# Editing an antibody Fv against a GYD domain-containing protein

The Fv covers two helical stretches of its target, a GYD domain-containing protein from Candidatus Pelagibacterales, together with neighbouring strand and loop residues and the N-terminus.

Target sequence: MAKFFLMGNFTEKAFAGFLKDPGSDRSEVARKCSESVGAEMKSYTYLRGPYDFIVETHGTFEQMAAIKMATEGSGALKNIAICEETPMNEIANHATKVSSGYKAPGQ

Starting Fv: VH: EVTLKESGPALVKPTQTLTLTCTFSGFSPGTDLFNVGWIRQPPGKALEWLANIYELDFKYYNPSLKNRLTISKDTSKNQVVLTMTNMDPVDTATYYCARIKGNWFDVWGQGTMVTVSS VL: DIQMTQSPSSLSASVGDRVTITCLASEDIDDYLAWYQQKPGKAPKLLIYAASSLQSGVPSRFSGSGSGTDYTLTISSLQPEDFATYYCQQSGDPSKTFGGGTKVEIK

In silico complex, binder last:
């Protein structure tokens, strides 16, 4: 399973729901949504900033895409970004070879 | 309290298609997800995972058996159906369905014995 | 697909003994491992999930440990009701592979 971070915004519909029930817990809804496709939610955090929440979810890209479509299609969420953990040090090793024009060892 | 019960034929002839049904009882809509797996166990042998189906119709199959397995659900009847084609005597086993919670089988049915013989 | 090697295949022990069962995964499964108990003629029962988390209603003498590829189930003081077959199961990928099982018998 790969590690993903999903960030997004609440719509007017979702904010109206919070105003109606300020004790509402969206993390349980997100956990059930992840489980409904076979993914696993690891954490759910409300944010101050350009995104209203960030969710760490483990699974496949197809599962993340389904979560995005289902939640945005419901009208509750919008602007969901699907971000996968990246092996940056391995990528940097490859990029160094590309940028240097690779020279054979011993040359 | 969620419970599961397997149903289907106790005897199947070689080459025939096996159809097994798993029925959920005690399901609470809005609280419980309709996530079900199938596992089999030949007499005196280890557990072998067959297939999973999730609420949003994601399906996964044991790679060694995937060409023979089909899993589907009917949420209006609280049922999951497993179909296995081209049955052989080596497929004789107890077949279990189980609820998936997170990544784990937390509630199991009692199992149904399927014998494949002429 | 991820292979699981469980050892030993069987063991004999007395009431009060400490019992240890191991599972080796063919690749890192990141604690996506469960332990099940099965008594003769009965369905399996979930004991431990996520490598070390105790399922509700399971006695505290059961514990899970390990990481990466190496995982262990420990029964700290074996009770008469613990004579059973134990299985590990990985969910580090969608294929959900089980170990071969460990039969714990009365010595």
């Amino acid at each position: 399973m790969a590690k993903f971070f999903l960030m997004g915004n609440f719509t007017e519909k979702a904010f109206a729901g919070f105003l109606k029930d300020p004790g509402s817990d969206r993390s349980e809804v997100a956990r059930k949504c992840s489980e409904s496709v076979g993914a696993e939610m690891k954490s759910y955090t409300y944010l101050r900033g350009p995104y209203d929440f960030i969710v760490e979810t483990h699974g496949t890209f197809e599962q993340m895409a389904a979560i995005k479509m289902a939640t945005e299609g419901s009208g509750a969420l919008k602007n969901i970004a699907i971000c996968e953990e990246t092996p940056m040090n391995e990528i940097a090793n490859h990029a160094t070879k590309v940028s240097s024009g690779y020279k054979a060892p011993g040359q | 309290e969620v419970t599961l019960k397997e149903s289907g034929p106790a005897l199947v002839k070689p080459t025939q298609t096996l159809t097994l049904t798993c029925t959920f009882s005690g399901f609470s809509p809005g609280t419980d997800l309709f996530n079900v797996g199938w596992i089999r166990q030949p007499p005196g042998k280890a557990l072998e995972w067959l297939a999973n189906i999730y609420e949003l119709d994601f399906k996964y199959y044991n790679p060694s058996l995937k060409n023979r397995l089909t899993i589907s659900k009917d949420t209006s009847k609280n049922q999951v159906v497993l179909t296995m084609t081209n049955m052989d005597p080596v497929d004789t086993a107890t077949y279990y369905c189980a609820r998936i919670k997170g990544n784990w089988f937390d509630v199991w049915g009692q199992g149904t014995m399927v014998t494949v013989s002429s | 697909d991820i292979q699981m090697t469980q050892s030993p295949s069987s063991l004999s022990a007395s009431v009060g003994d400490r019992v240890t069962i191991t599972c080796l995964a063919s690749e890192d499964i990141d604690d996506y491992l469960a332990w099940y108990q099965q008594k003769p003629g009965k369905a399996p029962k979930l004991l431990i999930y996520a490598a070390s988390s105790l399922q509700s209603g399971v006695p505290s003498r059961f514990s899970g440990s390990g990481s990466g590829t190496d995982y262990t189930l420990t029964i700290s003081s074996l009770q008469p009701e613990d004579f059973a077959t134990y299985y590990c199961q990985q969910s580090g990928d969608p294929s959900k592979t089980f170990g071969g099982g460990t039969k714990v018998e009365i010595k």

Numbering runs sequentially along each chain, not by an antibody scheme. All structures, and every judgement of whether an edit helps, harms or preserves binding, are computed rather than measured.

At the start, the heavy chain lies against the target from Lys32 to Glu40 and reaches the helix carrying Glu62, Gln63 and Ala66. The light chain meets target Met1 and His58.

## Heavy loops on the target helices

The first mutant combines heavy G30T and F58P. Heavy Gly30, in CDR-H1, hydrogen-bonds through its backbone to target Lys32, while heavy Phe58, in CDR-H2, rests against target Val37, Glu62, Gln63 and Ala66. The pair scores below the starting design and is dropped. No reliable bound structure emerges. Losing the aromatic ring is a plausible cost, but the two edits cannot be separated.

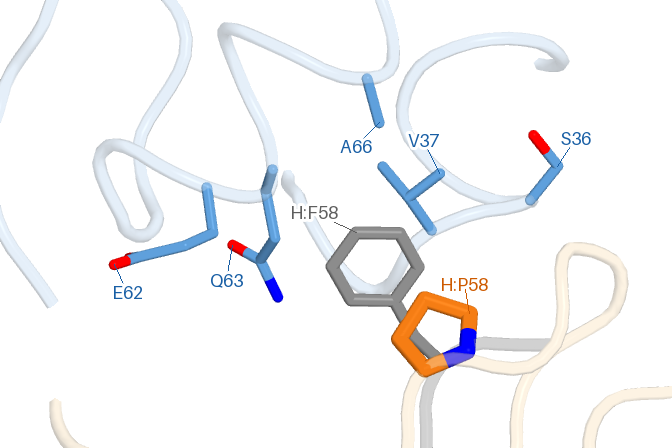
Heavy F58P near target Ser36, Val37, Glu62, Gln63 and Ala66, with the old side chain gray, the new one orange and target residues blue. Here and below, any dashes link polar atoms that lie close in one sampled model; the discussion ignores those that don't recur across predictions.

Heavy G102Y replaces a CDR-H3 glycine that only grazes target Glu35. This mutant is expected to be a weaker binder than the start. Its placement on the target is uncertain, though the loop may lack room for a ring or need glycine's flexibility.

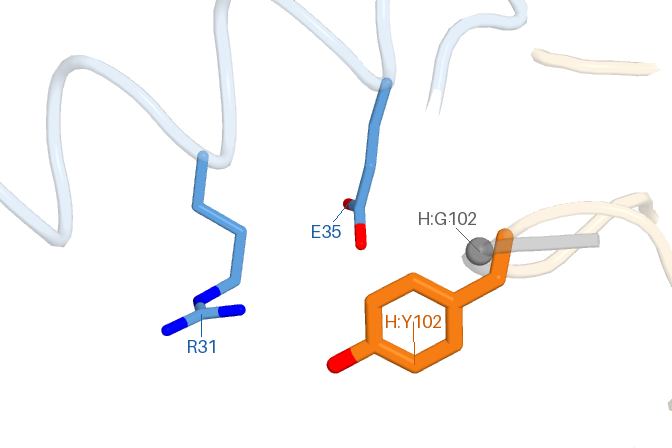
Heavy G102Y beside target Arg31 and Glu35.

## The light-chain rim

Light S53T, in CDR-L2, comes with light K96W, in CDR-L3. Neither original residue keeps a steady contact with the target. The mutant scores above the start and becomes the best design so far, carrying both edits forward. The new side chains also lack lasting contacts, but light Tyr32 gains hydrogen bonds to target Glu40 and Lys42. The benefit may be indirect, through the way the loops settle.

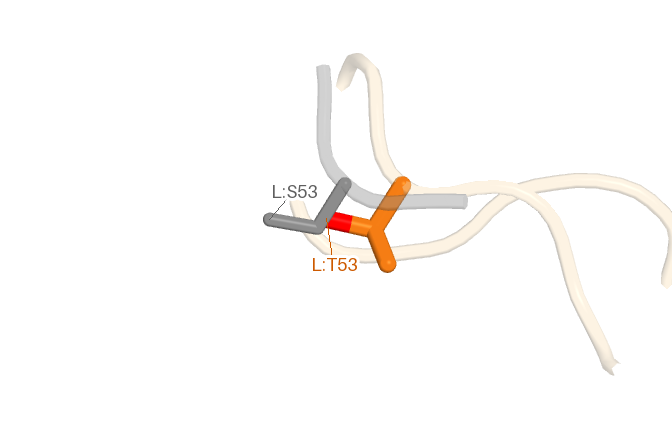
Light S53T, with no target residue close enough to draw.

Light T53S returns the non-contacting threonine to serine. The mutant scores level with the best design so far, so threonine stays. Serine also stays clear of the target, and the bond from light Tyr32 to target Lys42 disappears at no evident cost. Since this mutant carries only light K96W, the tryptophan appears responsible for the earlier gain.

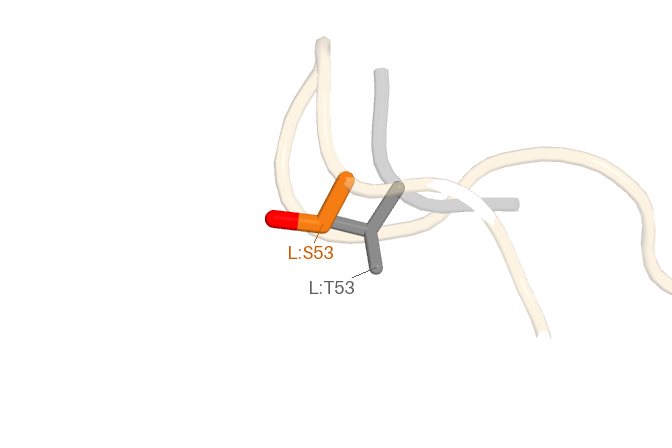
Light T53S, with no target residue within drawing range.

Light D30K reverses the charge of a CDR-L1 residue that brushes target His58. Predicted binding is essentially unchanged, and aspartate is retained. The lysine brushes target Met1 instead, and light Tyr32 again loses its bond to target Lys42. Neither that bond nor this peripheral charge seems important.

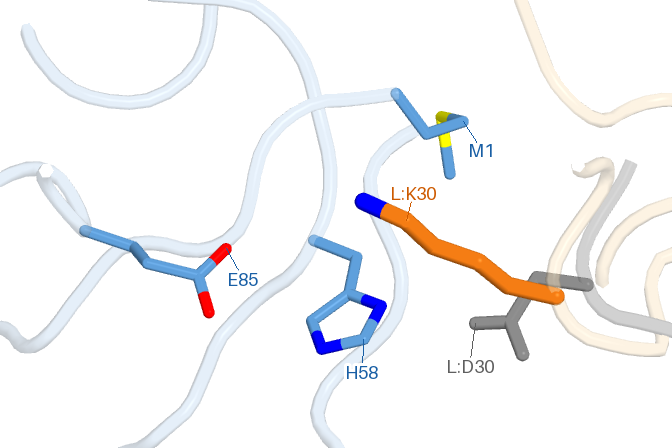
Light D30K with target Met1, His58 and Glu85.

## CDR-H1 and CDR-H2 along target Lys32 to Val37

Heavy G30S alters the glycine whose backbone bonds to target Lys32. It scores about the same as the best design so far and is not adopted. Serine preserves the bond, as suits a contact that needs no particular side chain.

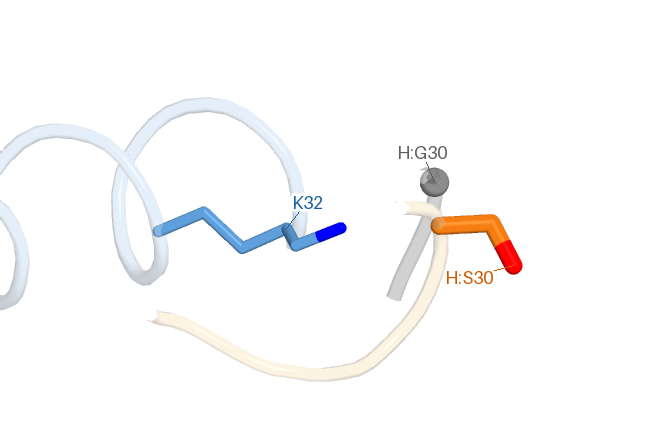
Heavy G30S next to target Lys32.

In heavy N35H, the asparagine being replaced hydrogen-bonds to the backbone of target Glu35. The mutant scores far below the best design so far. It yields no dependable model of the complex, but a bulkier ring probably cannot reproduce the short amide's bonding geometry.

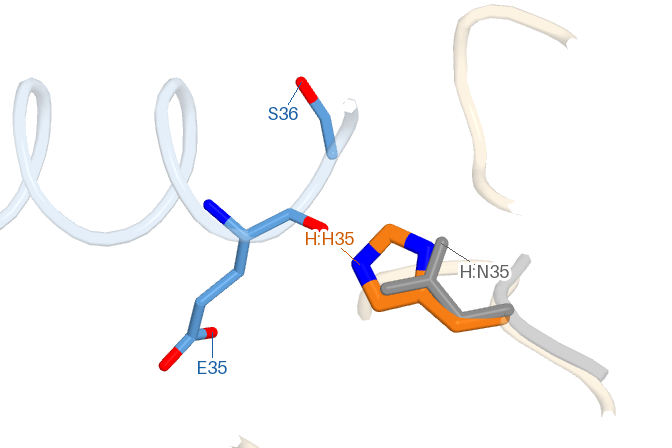
Heavy N35H beside target Glu35 and Ser36.

Heavy L56M changes a leucine that lies against target Ser36 and Val37 and shares a backbone-to-backbone hydrogen bond with that serine. The mutant is expected to be a stronger binder, and the edit is carried forward. Methionine makes the same contacts, so they do not explain the gain. Its flexible, unbranched chain may fit this surface more closely.

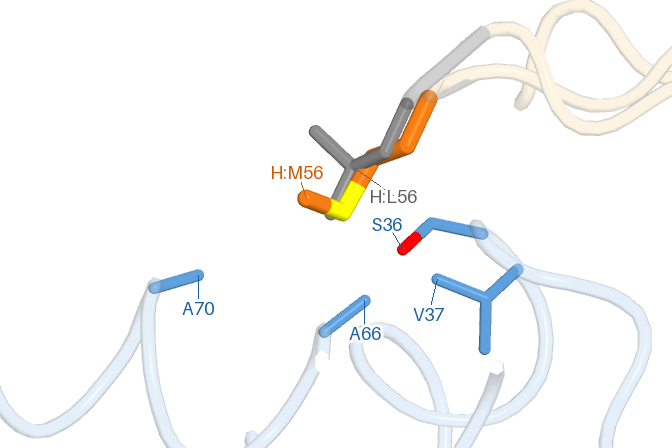
Heavy L56M among target Ser36, Val37, Ala66 and Ala70.

Heavy M56I then swaps that methionine, on target Ser36 and Val37, for isoleucine. The result scores below the best design so far, and methionine remains. Again the packing partners and backbone bond persist. Both branched residues trail methionine, which suggests that shape matters here beyond hydrophobicity.

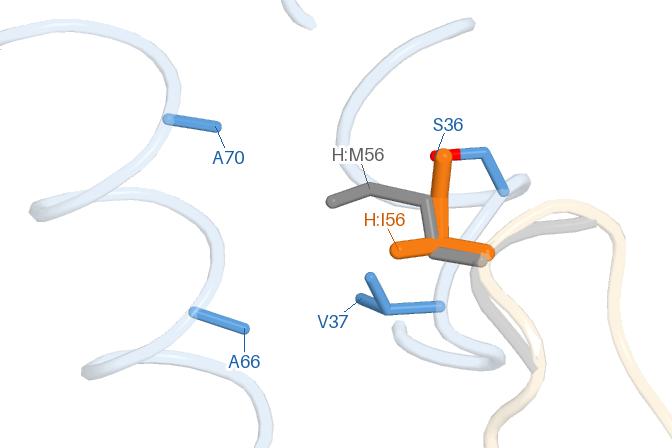
Heavy M56I among target Ser36, Val37, Ala66 and Ala70.

## Light loops and the target's N-terminus

Light S91N edits a CDR-L3 serine in marginal contact with target Met1. Expected binding holds steady, and serine stays. Asparagine's contact is just as marginal, so its amide apparently finds no useful partner.

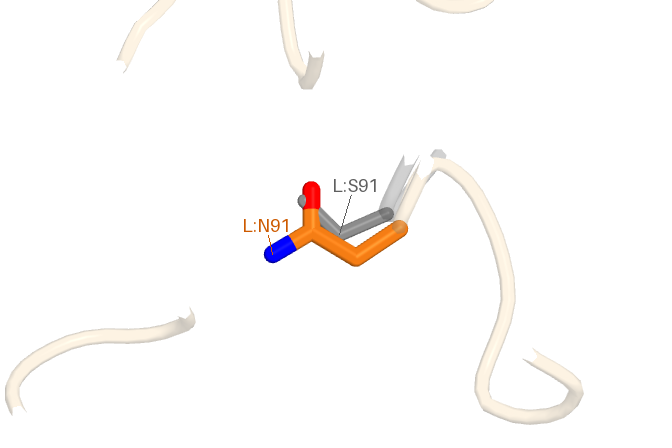
Light S91N, with no target residue near enough to show.

Light D93W replaces an aspartate that also just reaches target Met1. A weaker binder is predicted, and the edit is dropped. Tryptophan spreads over target Met1, Gly59 and Thr60, but light Pro94 loses its packing against target Thr60. The ring may displace a better-fitting contact than those it adds.

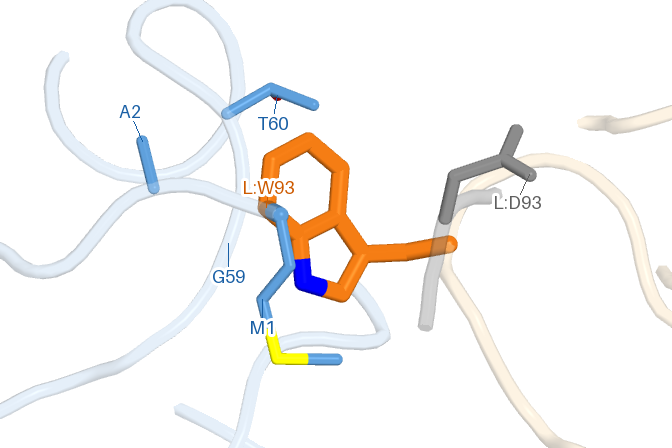
Light D93W with target Met1, Ala2, Gly59 and Thr60.

Light T53S recurs, now alongside heavy Met56, with the threonine still lacking a target partner. The mutant scores on a par with the best design so far, which keeps threonine. Serine forms no stable contact either, consistent with a position indifferent between the two.

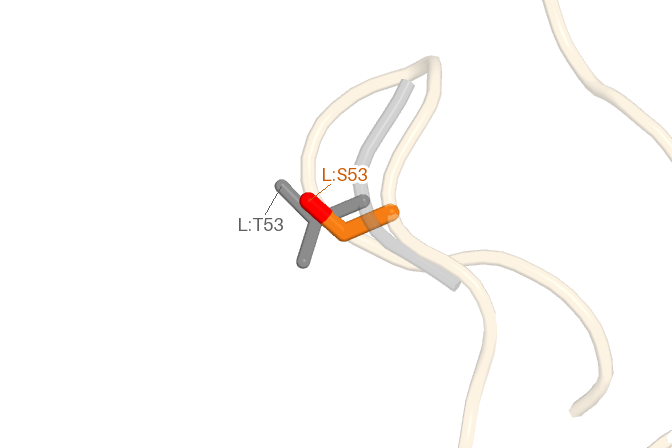
Light T53S, with no target residue close enough to appear.

## Heavy contacts at target Gln63 and Glu40

Heavy Y60T shortens a CDR-H2 tyrosine that hydrogen-bonds to target Gln63. The mutant is expected to be a far weaker binder. Threonine has no lasting contact with the target. It retains a hydroxyl but presumably lacks the reach that the ring provides.

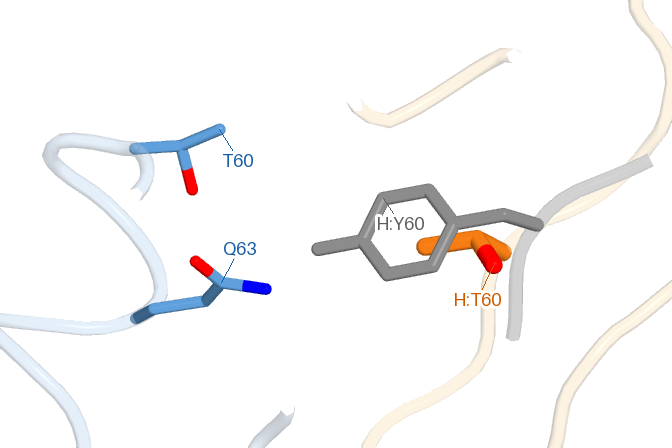
Heavy Y60T near target Thr60 and Gln63.

Heavy N103L replaces a CDR-H3 asparagine that hydrogen-bonds to target Glu40. It scores above the best design so far and is kept. Leucine packs against target Glu40, while light Tyr32 loses both its hydrogen bond and its packing there. Covering the glutamate's methylene groups may be worth more than polar bonds that compete with water.

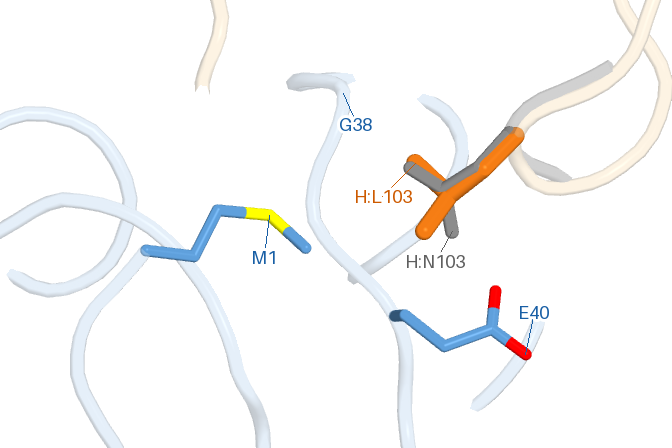
Heavy N103L with target Met1, Gly38 and Glu40.

Heavy F58Y adds a hydroxyl to the ring seated on target Val37, Glu62, Gln63 and Ala66. The mutant scores far below the best design so far, so phenylalanine stays. Tyrosine keeps those partners and adds a hydrogen bond to the backbone of target Glu62. Meanwhile, target Met1 gains packing from heavy Leu103 and loses it from light Tyr32. The hydroxyl may be costly to bury or may shift the Fv, though the contacts alone do not explain so large a drop.

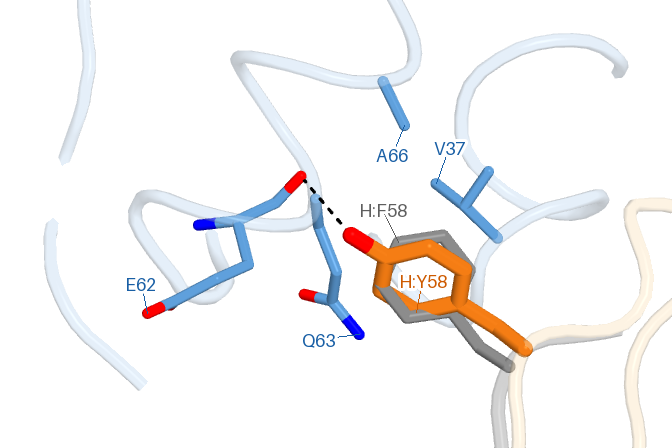
Heavy F58Y against target Val37, Glu62, Gln63 and Ala66.

## The whole interface

The overall best design carries heavy L56M and N103L with light S53T and K96W. It scores far above the start, and its interface is predicted with moderate confidence.

Final Fv: VH: EVTLKESGPALVKPTQTLTLTCTFSGFSPGTDLFNVGWIRQPPGKALEWLANIYEMDFKYYNPSLKNRLTISKDTSKNQVVLTMTNMDPVDTATYYCARIKGLWFDVWGQGTMVTVSS VL: DIQMTQSPSSLSASVGDRVTITCLASEDIDDYLAWYQQKPGKAPKLLIYAASTLQSGVPSRFSGSGSGTDYTLTISSLQPEDFATYYCQQSGDPSWTFGGGTKVEIK

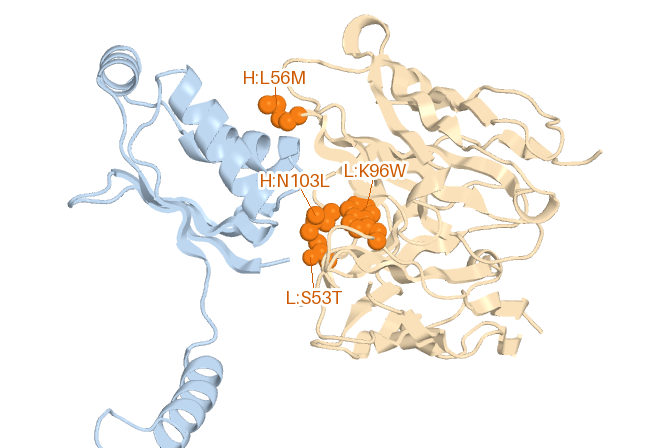
The final complex, with the target pale blue, the binder pale orange and side chains that differ from the start as orange spheres.

The predictions favor nonpolar side chains around target Val37: flexible methionine at heavy 56 and phenylalanine at heavy 58. They also favor asparagine at heavy 35 for the backbone of target Glu35, tyrosine at heavy 60 to reach target Gln63, and leucine at heavy 103 against target Glu40. Tryptophan at light 96 seems to help indirectly. Heavy Leu33, Tyr54 and Glu55 and light Tyr32 and Gly92 also form the modelled interface, but their alternatives are untested.

The edits tried at light 30, 53 and 91 make little predicted difference. The predictions disfavor tyrosine at heavy 58 or 102, histidine at heavy 35, branching at heavy 56, a short side chain at heavy 60 and tryptophan at light 93. On this surface, they appear to reward side-chain fit more than added bulk or extra hydrogen bonds.